The binder covered a surface of RecX, a regulatory protein from Lactobacillales, made up of helical segments and their adjoining loops. Binding effects and structures described here came from computation, and none was measured.

Target sequence: MQITKIEVQKKKQNRFNIYINDEFAFGVDEATLLKFALTKGTELTQDTIREIEQETQYQNAYQKALHFLNFKLRTAKEVYEKLEKLDLSDEVINQVLQQLMDHGFVNDQFYAESYVRENFALQKKGPKAVAFELKKKGVNDSIIQKALAEFDEATQLDQAIEIAQKYVDRQGNAPVKTVKQKVYGFLMQRGYDLDIVQSVISKLTFEKQEENEEELVMKQGERILKTLLSKYEATDSQVWYQLKGKLYQKGFSSSAIDEAIEKLKWESEEWI

Starting nanobody (VHH): EVQLVESGGGLVQAGGSLRLSCVASGITGSLNFMAWYRQPPGNERDWVATILGDTTTYADSVKGRFTVSRDNAKNTLYLQMNSLEPEDTATYYCWDARRQIWGQGTLVTVSS

Structure prediction before any mutation:
Amino acid sequence: MQITKIEVQKKKQNRFNIYINDEFAFGVDEATLLKFALTKGTELTQDTIREIEQETQYQNAYQKALHFLNFKLRTAKEVYEKLEKLDLSDEVINQVLQQLMDHGFVNDQFYAESYVRENFALQKKGPKAVAFELKKKGVNDSIIQKALAEFDEATQLDQAIEIAQKYVDRQGNAPVKTVKQKVYGFLMQRGYDLDIVQSVISKLTFEKQEENEEELVMKQGERILKTLLSKYEATDSQVWYQLKGKLYQKGFSSSAIDEAIEKLKWESEEWI
Amino acid sequence: EVQLVESGGGLVQAGGSLRLSCVASGITGSLNFMAWYRQPPGNERDWVATILGDTTTYADSVKGRFTVSRDNAKNTLYLQMNSLEPEDTATYYCWDARRQIWGQGTLVTVSS
């Protein structure tokens, strides 16, 4: 069997129609044309035609994988899943993937490193959350740990303080103790380790919560005091003991409670 | 006809710099999927760097020293090599992923 004509396809300029004995035989892409050195007059056997058909299937998959990679970085798993949708054998998919990996177009280590850098610049999630997402994308644990080691605990601490302080600033009307508990949950949910979370909490500023706490503890203190004075006299130590206990149960700091009680005692003496 | 031609190789002393060029002829469109390789004397061809769209990746042995770039208007891929070491001595090749073709190579010799 001899090639009698090779012509470019009307709608796809990187594809060619091969004619054998003046009849259309098959289409190939440019890479297959070059690999088999196909020209007018080339003699072909059935075995060679079968090889060309197998190469055409491989090249179609390969070019679709390159197109998929053009949009953004992909893991090996993501490329595999894309090709799996094309009803290809695992052998063809693995051949394509191995070629892309060998040439550095698929690189899970580089993917993981880029993901970690982007996270610490933008999303500021902790290492547990980052590891979970990378594992979901098919990156193995050794690559994940190597990528995470690039960002030391000092960098993680600084980023966790930044997001935690913004979170604190939005909590305005809650007691300091309550806000600390919420920050603990917030950072743990974002994937930070316990020792980082404890260090962050010790370094936060609660200025707005302390200002609001003073106003809130006085207001609630006045309401509780009014109820207690229906049972006890203001000179009865039970009044102040129970008031302190009730305010402590609501999550106010000891210093804010003591200041409030001092002011409330002064105000009650003025009335008496 | 699609061809890749490397140039810019030569003899350089350790610590020096070279810039390699790979001119692509017969290619239409952008050079989005290109790679650099090197073949040390008597050894296999080793991957050096890849350009994929706007992303570049590098072998560990050349990170921080080598930089890949391209000029699509000139159909040219570049490899800037700094802080060269004798172990960088090799024939350097560019590779086009879409057509799966190699250039002819350009020899880089780094003397101690």

Numbering ran sequentially along each chain, without an antibody scheme. Replacements were always in the binder, and the residues they touched belonged to RecX. Each candidate was built on and compared with the working design, the best so far, and its replacements were carried forward only where stated.

The first candidate had phenylalanine in place of Asn32 and asparagine in place of Phe33, both in CDR1. Asn32 had grazed RecX Asn70, while Phe33 had rested against Leu66, Asn70 and Phe105. It underperformed in silico and had no reliable pose. Losing a ring from a largely hydrophobic patch was a plausible cause.

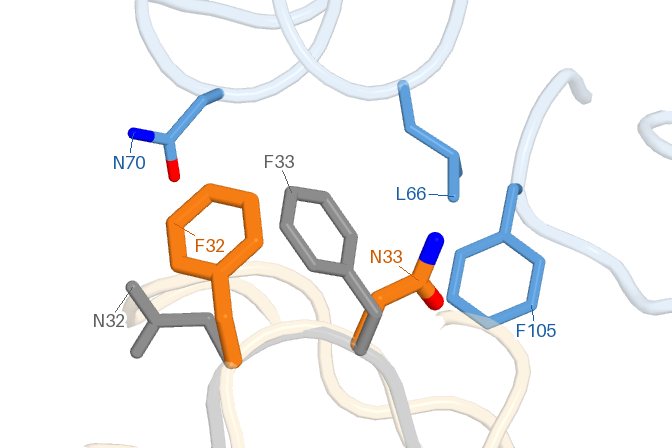
Phe32 and Asn33 overlaid on the earlier pose near RecX Leu66, Asn70 and Phe105, with old side chains gray, new ones orange and target residues blue. Here and below, any dashes link polar atoms that lie close in one sampled model; some don't hold up in repeat predictions, and the text doesn't count them.

Next came leucine in place of Ala35 (CDR1), which had brushed RecX His103, and isoleucine in place of Leu52 (CDR2), which had contacted Leu69 and Phe105. The predicted effect was strongly negative. With the pose uncertain, crowding by the larger residue at 35 remained only a guess.

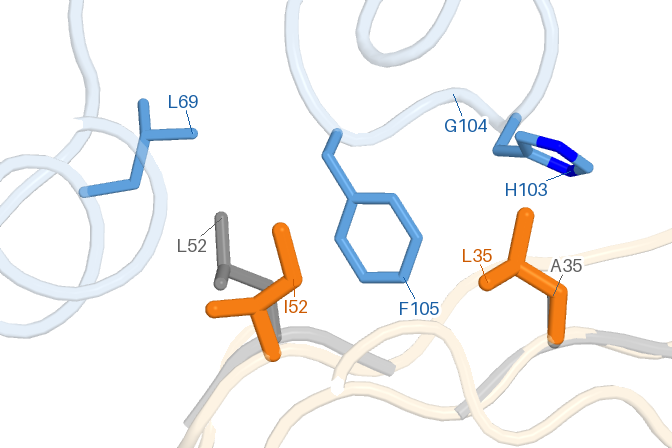
Leu35 and Ile52 overlaid on the earlier pose near RecX Leu69, His103 and Phe105.

Another candidate put isoleucine in place of Met34 (CDR1) and methionine in place of Gln100 (CDR3). Met34 had scarcely reached RecX Phe105; Gln100 had hydrogen-bonded to Gln59 and leaned on Tyr62. It was predicted to bind far worse, and its placement was unresolved. Methionine's inability to replace the amide's hydrogen bond may have contributed.

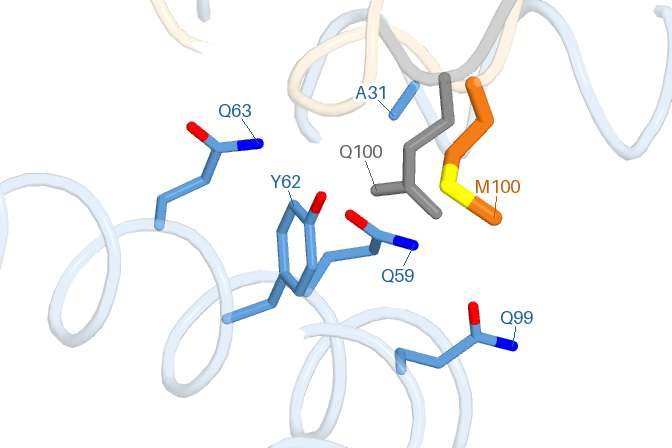
Met100 overlaid on the earlier pose near RecX Gln59 and Tyr62.

In CDR2, glycine in place of Asp54, which had no lasting target contact, accompanied leucine in place of Thr57, which had touched RecX Phe110. The pair outperformed in silico and entered the working design. Leu57 still met Phe110, and Gly54 made no steady contact. A more hydrophobic partner for the ring or a more flexible loop could have helped.

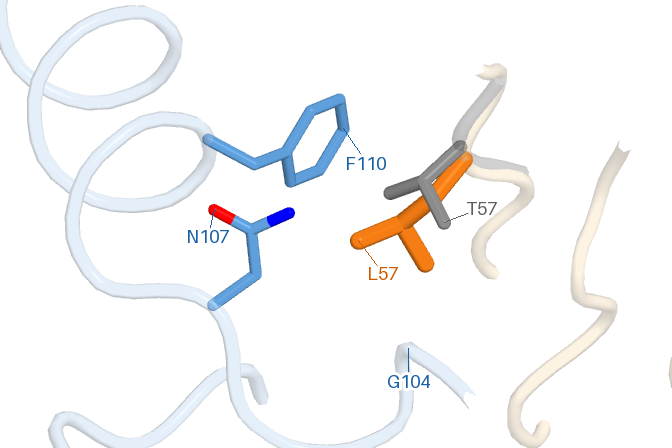
Leucine in place of Thr57 beside RecX Asn107 and Phe110.

Leucine in place of Phe33, valine in place of Ala35 and histidine in place of Gln100 altered residues lying against RecX Leu66, Asn70 and Phe105, near His103, and against Gln59 and Tyr62, respectively. Predicted binding was essentially unchanged. Leu33 kept Leu66 and Phe105, Val35 reached Phe105, and His100 kept both partners while adding Ala31. These gains may have offset losses that included binder Tyr37's hydrogen bond to the target's Asp102 backbone.

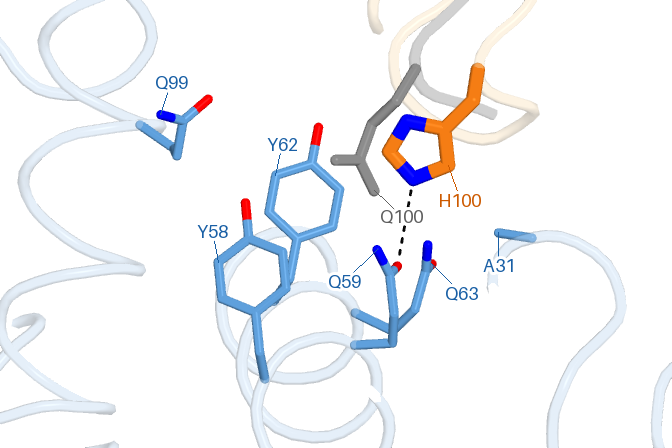
Histidine in place of Gln100 near RecX Ala31, Gln59 and Tyr62.

Back in CDR2, threonine in place of Ile51 came with tyrosine in place of Leu52. Ile51 had only skimmed RecX Phe105, against which Leu52 now sat. The replacements were predicted to strengthen binding, and both were kept. Thr51 stayed peripheral, whereas Tyr52 contacted Leu69 and Phe105 and hydrogen-bonded to the Phe105 backbone. A ring with a polar tip seemed suited to hydrophobic side chains bordered by exposed backbone, though its contribution was not isolated.

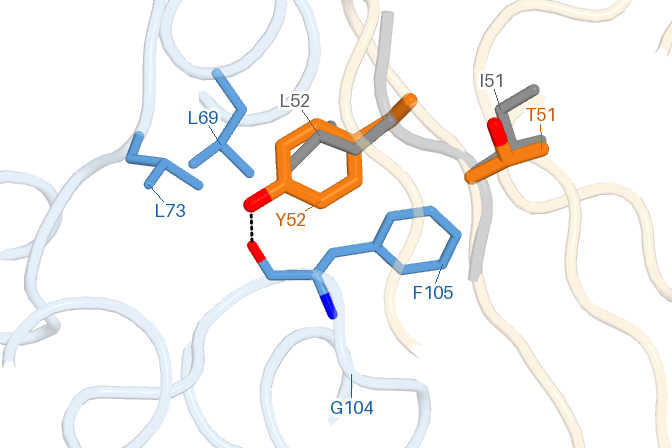
Thr51 and Tyr52 near RecX Leu69, Leu73 and Phe105.

Serine in place of Gly29, a CDR1 residue without steady contacts, was paired with serine in place of Thr55, a CDR2 residue touching RecX Leu73 and Phe110. The predicted effect was neutral. Ser29 stayed clear and Ser55 retained only Phe110, but binder Tyr52 picked up Leu73, perhaps compensating.

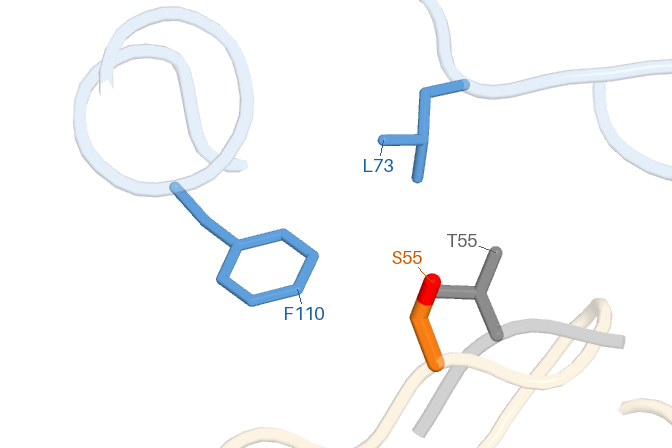
Serine in place of Thr55 near RecX Leu73 and Phe110.

The following candidate carried isoleucine in place of Thr50 and alanine in place of Gly53, both in CDR2. Thr50 had hydrogen-bonded to the RecX His103 backbone and contacted Gly104 and Phe105; Gly53 had grazed Asn70. It was predicted to bind worse. Ala53 reached Lys72 and Ile50 preserved the packing, but the hydrogen bond vanished, as did binder Tyr37's to the target's Asp102. The missing hydroxyl probably left a backbone group unsatisfied.

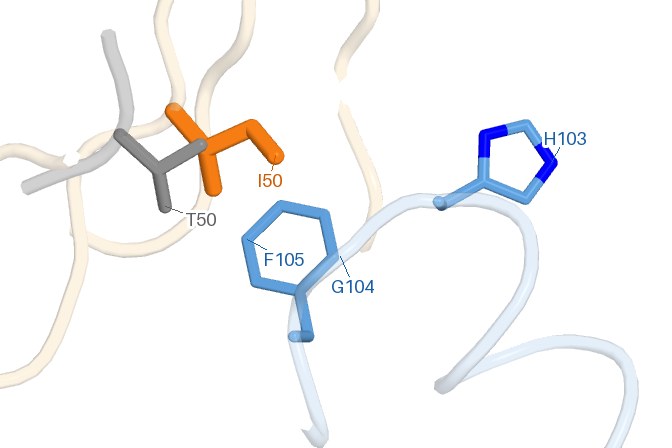
Isoleucine in place of Thr50 beside RecX His103, Gly104 and Phe105.

Phenylalanine in place of Tyr52, threonine in place of Leu57 and methionine in place of Gln100 were then combined. Tyr52 had bonded to the RecX Phe105 backbone, Leu57 had met Asn107 and Phe110, and Gln100 had bonded to Gln59. This candidate underperformed in silico. Phe52 lay against Leu69, Leu73 and Phe105, Thr57 kept only Phe110, and Met100 only Tyr62. Hydrogen bonds were gone at 52 and 100, suggesting that packing alone was insufficient.

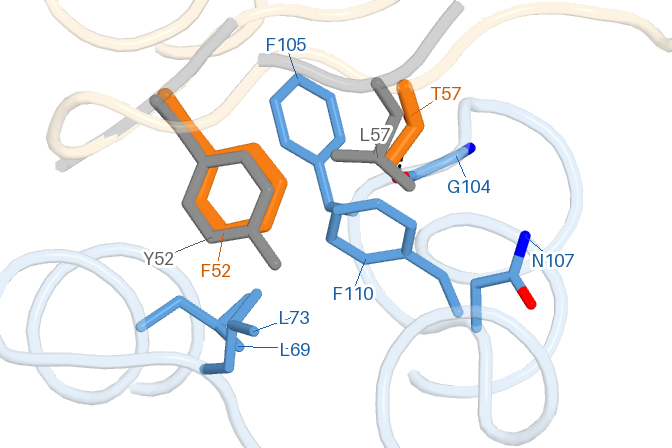
Phe52 and Thr57 near RecX Leu69, Phe105 and Phe110.

Valine in place of Phe33 and isoleucine in place of Leu57 introduced beta-branched side chains where the old ones had touched RecX Leu66, Asn70 and Phe105, and Asn107 and Phe110, respectively. The predicted effect was negative. Val33 reached only Phe105 and Ile57 only Phe110, so reduced coverage was a likely cause.

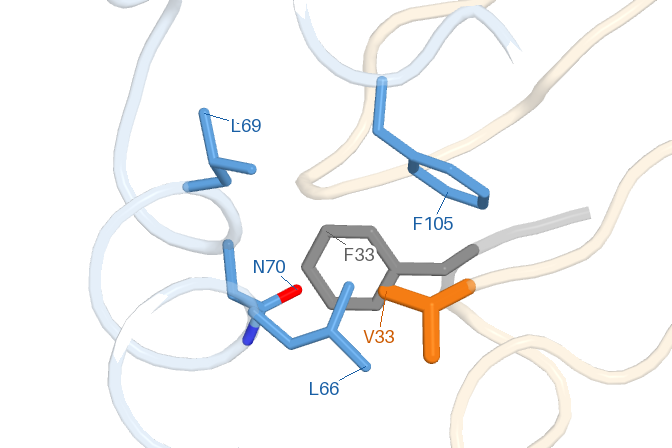
Valine in place of Phe33 near RecX Leu66, Asn70 and Phe105.

A further candidate had isoleucine in place of Tyr52, glycine in place of Thr55 and leucine in place of Arg98 (CDR3). The old residues had engaged RecX Leu69 and Phe105, Leu73 and Phe110, and Gln63, respectively. The combination was predicted to weaken binding. Leu98 kept the bond to Gln63, which used the binder's backbone. Ile52 packed without hydrogen-bonding and Gly55 lost steady contact, pointing tentatively to CDR2.

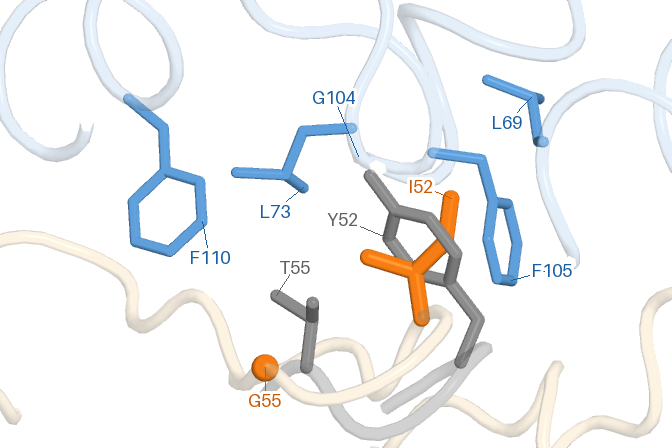
Ile52 and Gly55 near RecX Leu69, Leu73, Phe105 and Phe110.

Isoleucine in place of Phe33 was tried with lysine in place of Arg98. The ring had spanned RecX Leu66, Asn70 and Phe105, and the arginine's backbone had bonded to Gln63. A large drop in predicted binding followed. Lys98 kept that bond, and Ile33 held the same partners as the earlier leucine, so these contacts explained little. Elsewhere, binder Thr55 lost the target's Phe110 and Leu57 lost Asn107.

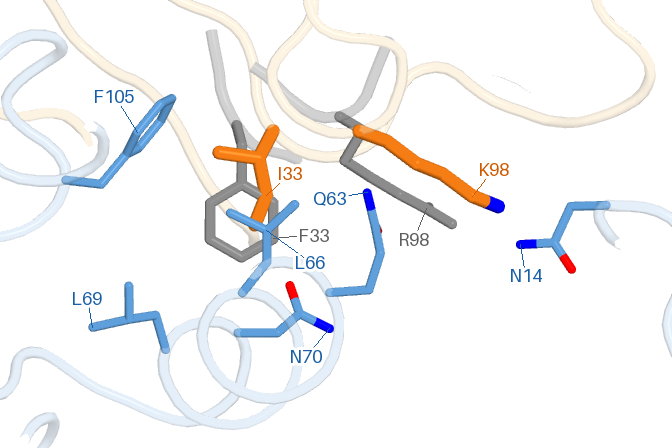
Ile33 and Lys98 near RecX Gln63, Leu66, Asn70 and Phe105.

With leucine in place of Thr50 and asparagine in place of Gly53, the changes again fell beside the RecX His103 backbone and Asn70. This candidate underperformed badly in silico. Asn53 gained a hydrogen bond to the Asn70 backbone, but Leu50, like isoleucine before it, lost the one to His103. The repetition suggested that position 50 needed its hydroxyl.

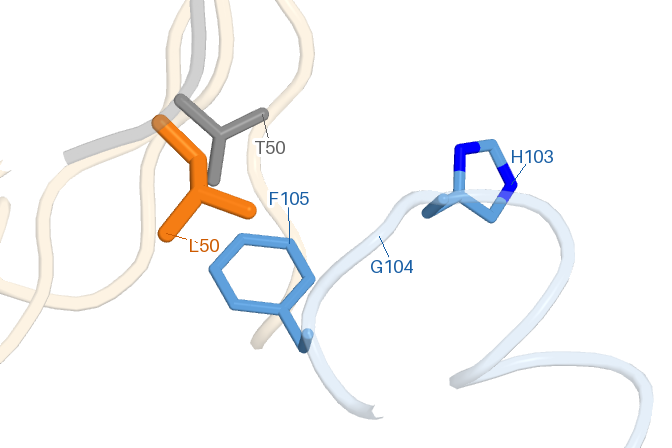
Leucine in place of Thr50 beside RecX His103, Gly104 and Phe105.

Methionine in place of Tyr52 accompanied glutamate in place of Trp95 (CDR3). The tyrosine had engaged RecX Leu69 and Phe105, and the tryptophan His103 and Phe105. Binding was predicted to weaken. Met52 retained only packing against Phe105, while Glu95 hydrogen-bonded to His103 but left Phe105. The new polar contact apparently could not make up for two lost aromatic side chains.

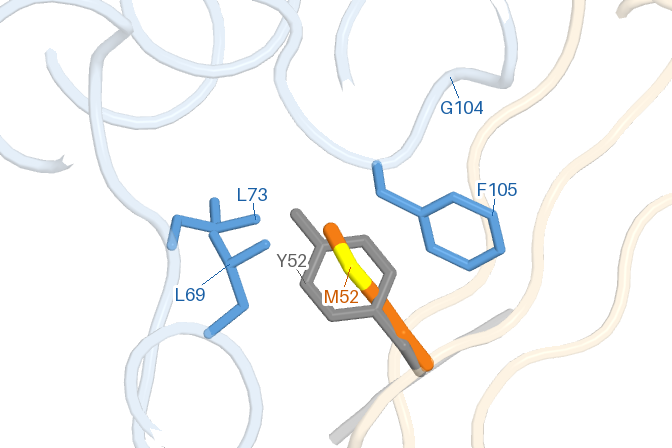
Methionine in place of Tyr52 near RecX Leu69 and Phe105.

Histidine in place of Gly53, which had brushed RecX Asn70, was joined by isoleucine in place of Thr55, which had touched Leu73 and Phe110. The candidate performed about equally in silico. Ile55 kept both partners, and His53 lay along Asn70, Phe71 and Lys72, bonding to the backbones of the first two. Why the added contacts brought no gain was unclear.

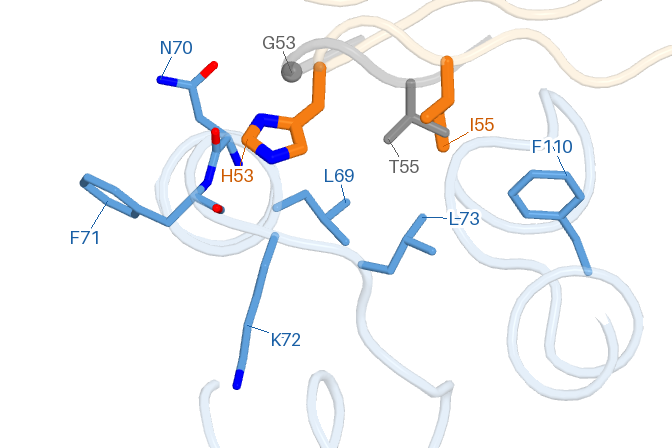
His53 and Ile55 near RecX Asn70, Phe71, Lys72, Leu73 and Phe110.

Aspartate in place of Asn32, alanine in place of Thr55 and threonine in place of Leu57 changed residues that had grazed RecX Asn70, met Leu73 and Phe110, and met Asn107 and Phe110, respectively. The predicted effect was positive, and all three were adopted. The pose shifted: Asp32 had no steady contact, Ala55 kept Phe110, and Thr57 skimmed His103 and Gly104. Binder Trp47 gained a hydrogen bond to the target's His103 backbone, Tyr52 traded its Phe105 backbone bond for one to Leu69, and Tyr37 lost its bond to Asp102. Smaller side chains may have let the binder settle differently.

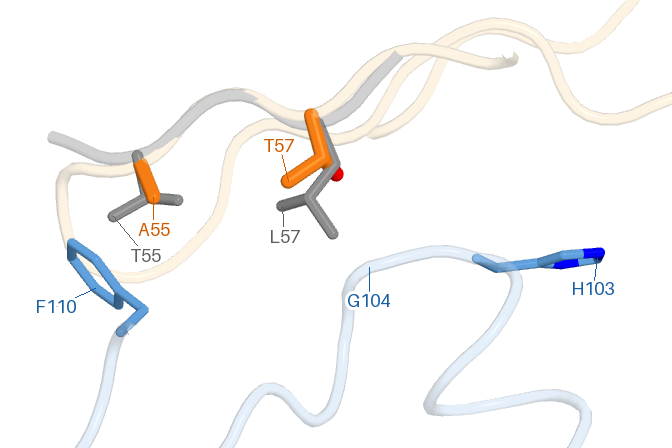
Ala55 and Thr57 near RecX His103, Gly104 and Phe110, with the old binder overlaid on the new pose.

That candidate was the best overall, predicted to bind far better than the start, with a confidently modelled interface. It carried Asp32, Thr51, Tyr52, Gly54 and Ala55, while position 57 had returned to threonine.

Final sequence: EVQLVESGGGLVQAGGSLRLSCVASGITGSLDFMAWYRQPPGNERDWVATTYGGATTYADSVKGRFTVSRDNAKNTLYLQMNSLEPEDTATYYCWDARRQIWGQGTLVTVSS

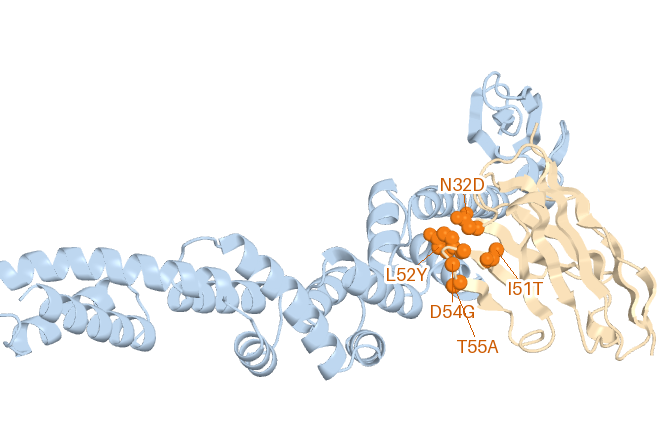
The final complex, with RecX pale blue, the binder pale orange and side chains differing from the start as orange spheres.

The predictions favored aromatic cover for RecX Leu66, Leu69 and Phe105, supplied by binder Phe33, Tyr52 and Trp95, with leucine tolerated at 33 in one combination. They also favored hydrogen-bonding side chains: binder Tyr52 toward the target's Leu69 and Lys72 backbones, Tyr37, Trp47 and Thr50 around its His103, and a polar residue at 100, where glutamine ended up bonded to the Gln63 backbone. Beside RecX Phe110, alanine at binder position 55 sufficed, and the preference at 57 seemed to depend on the pose. Since replacements always came in groups, the cautions were inferences: avoid beta-branched or small polar residues at 33, hydrophobic replacements for Thr50, methionine at 100, and giving up the hydroxyl-bearing ring of Tyr52.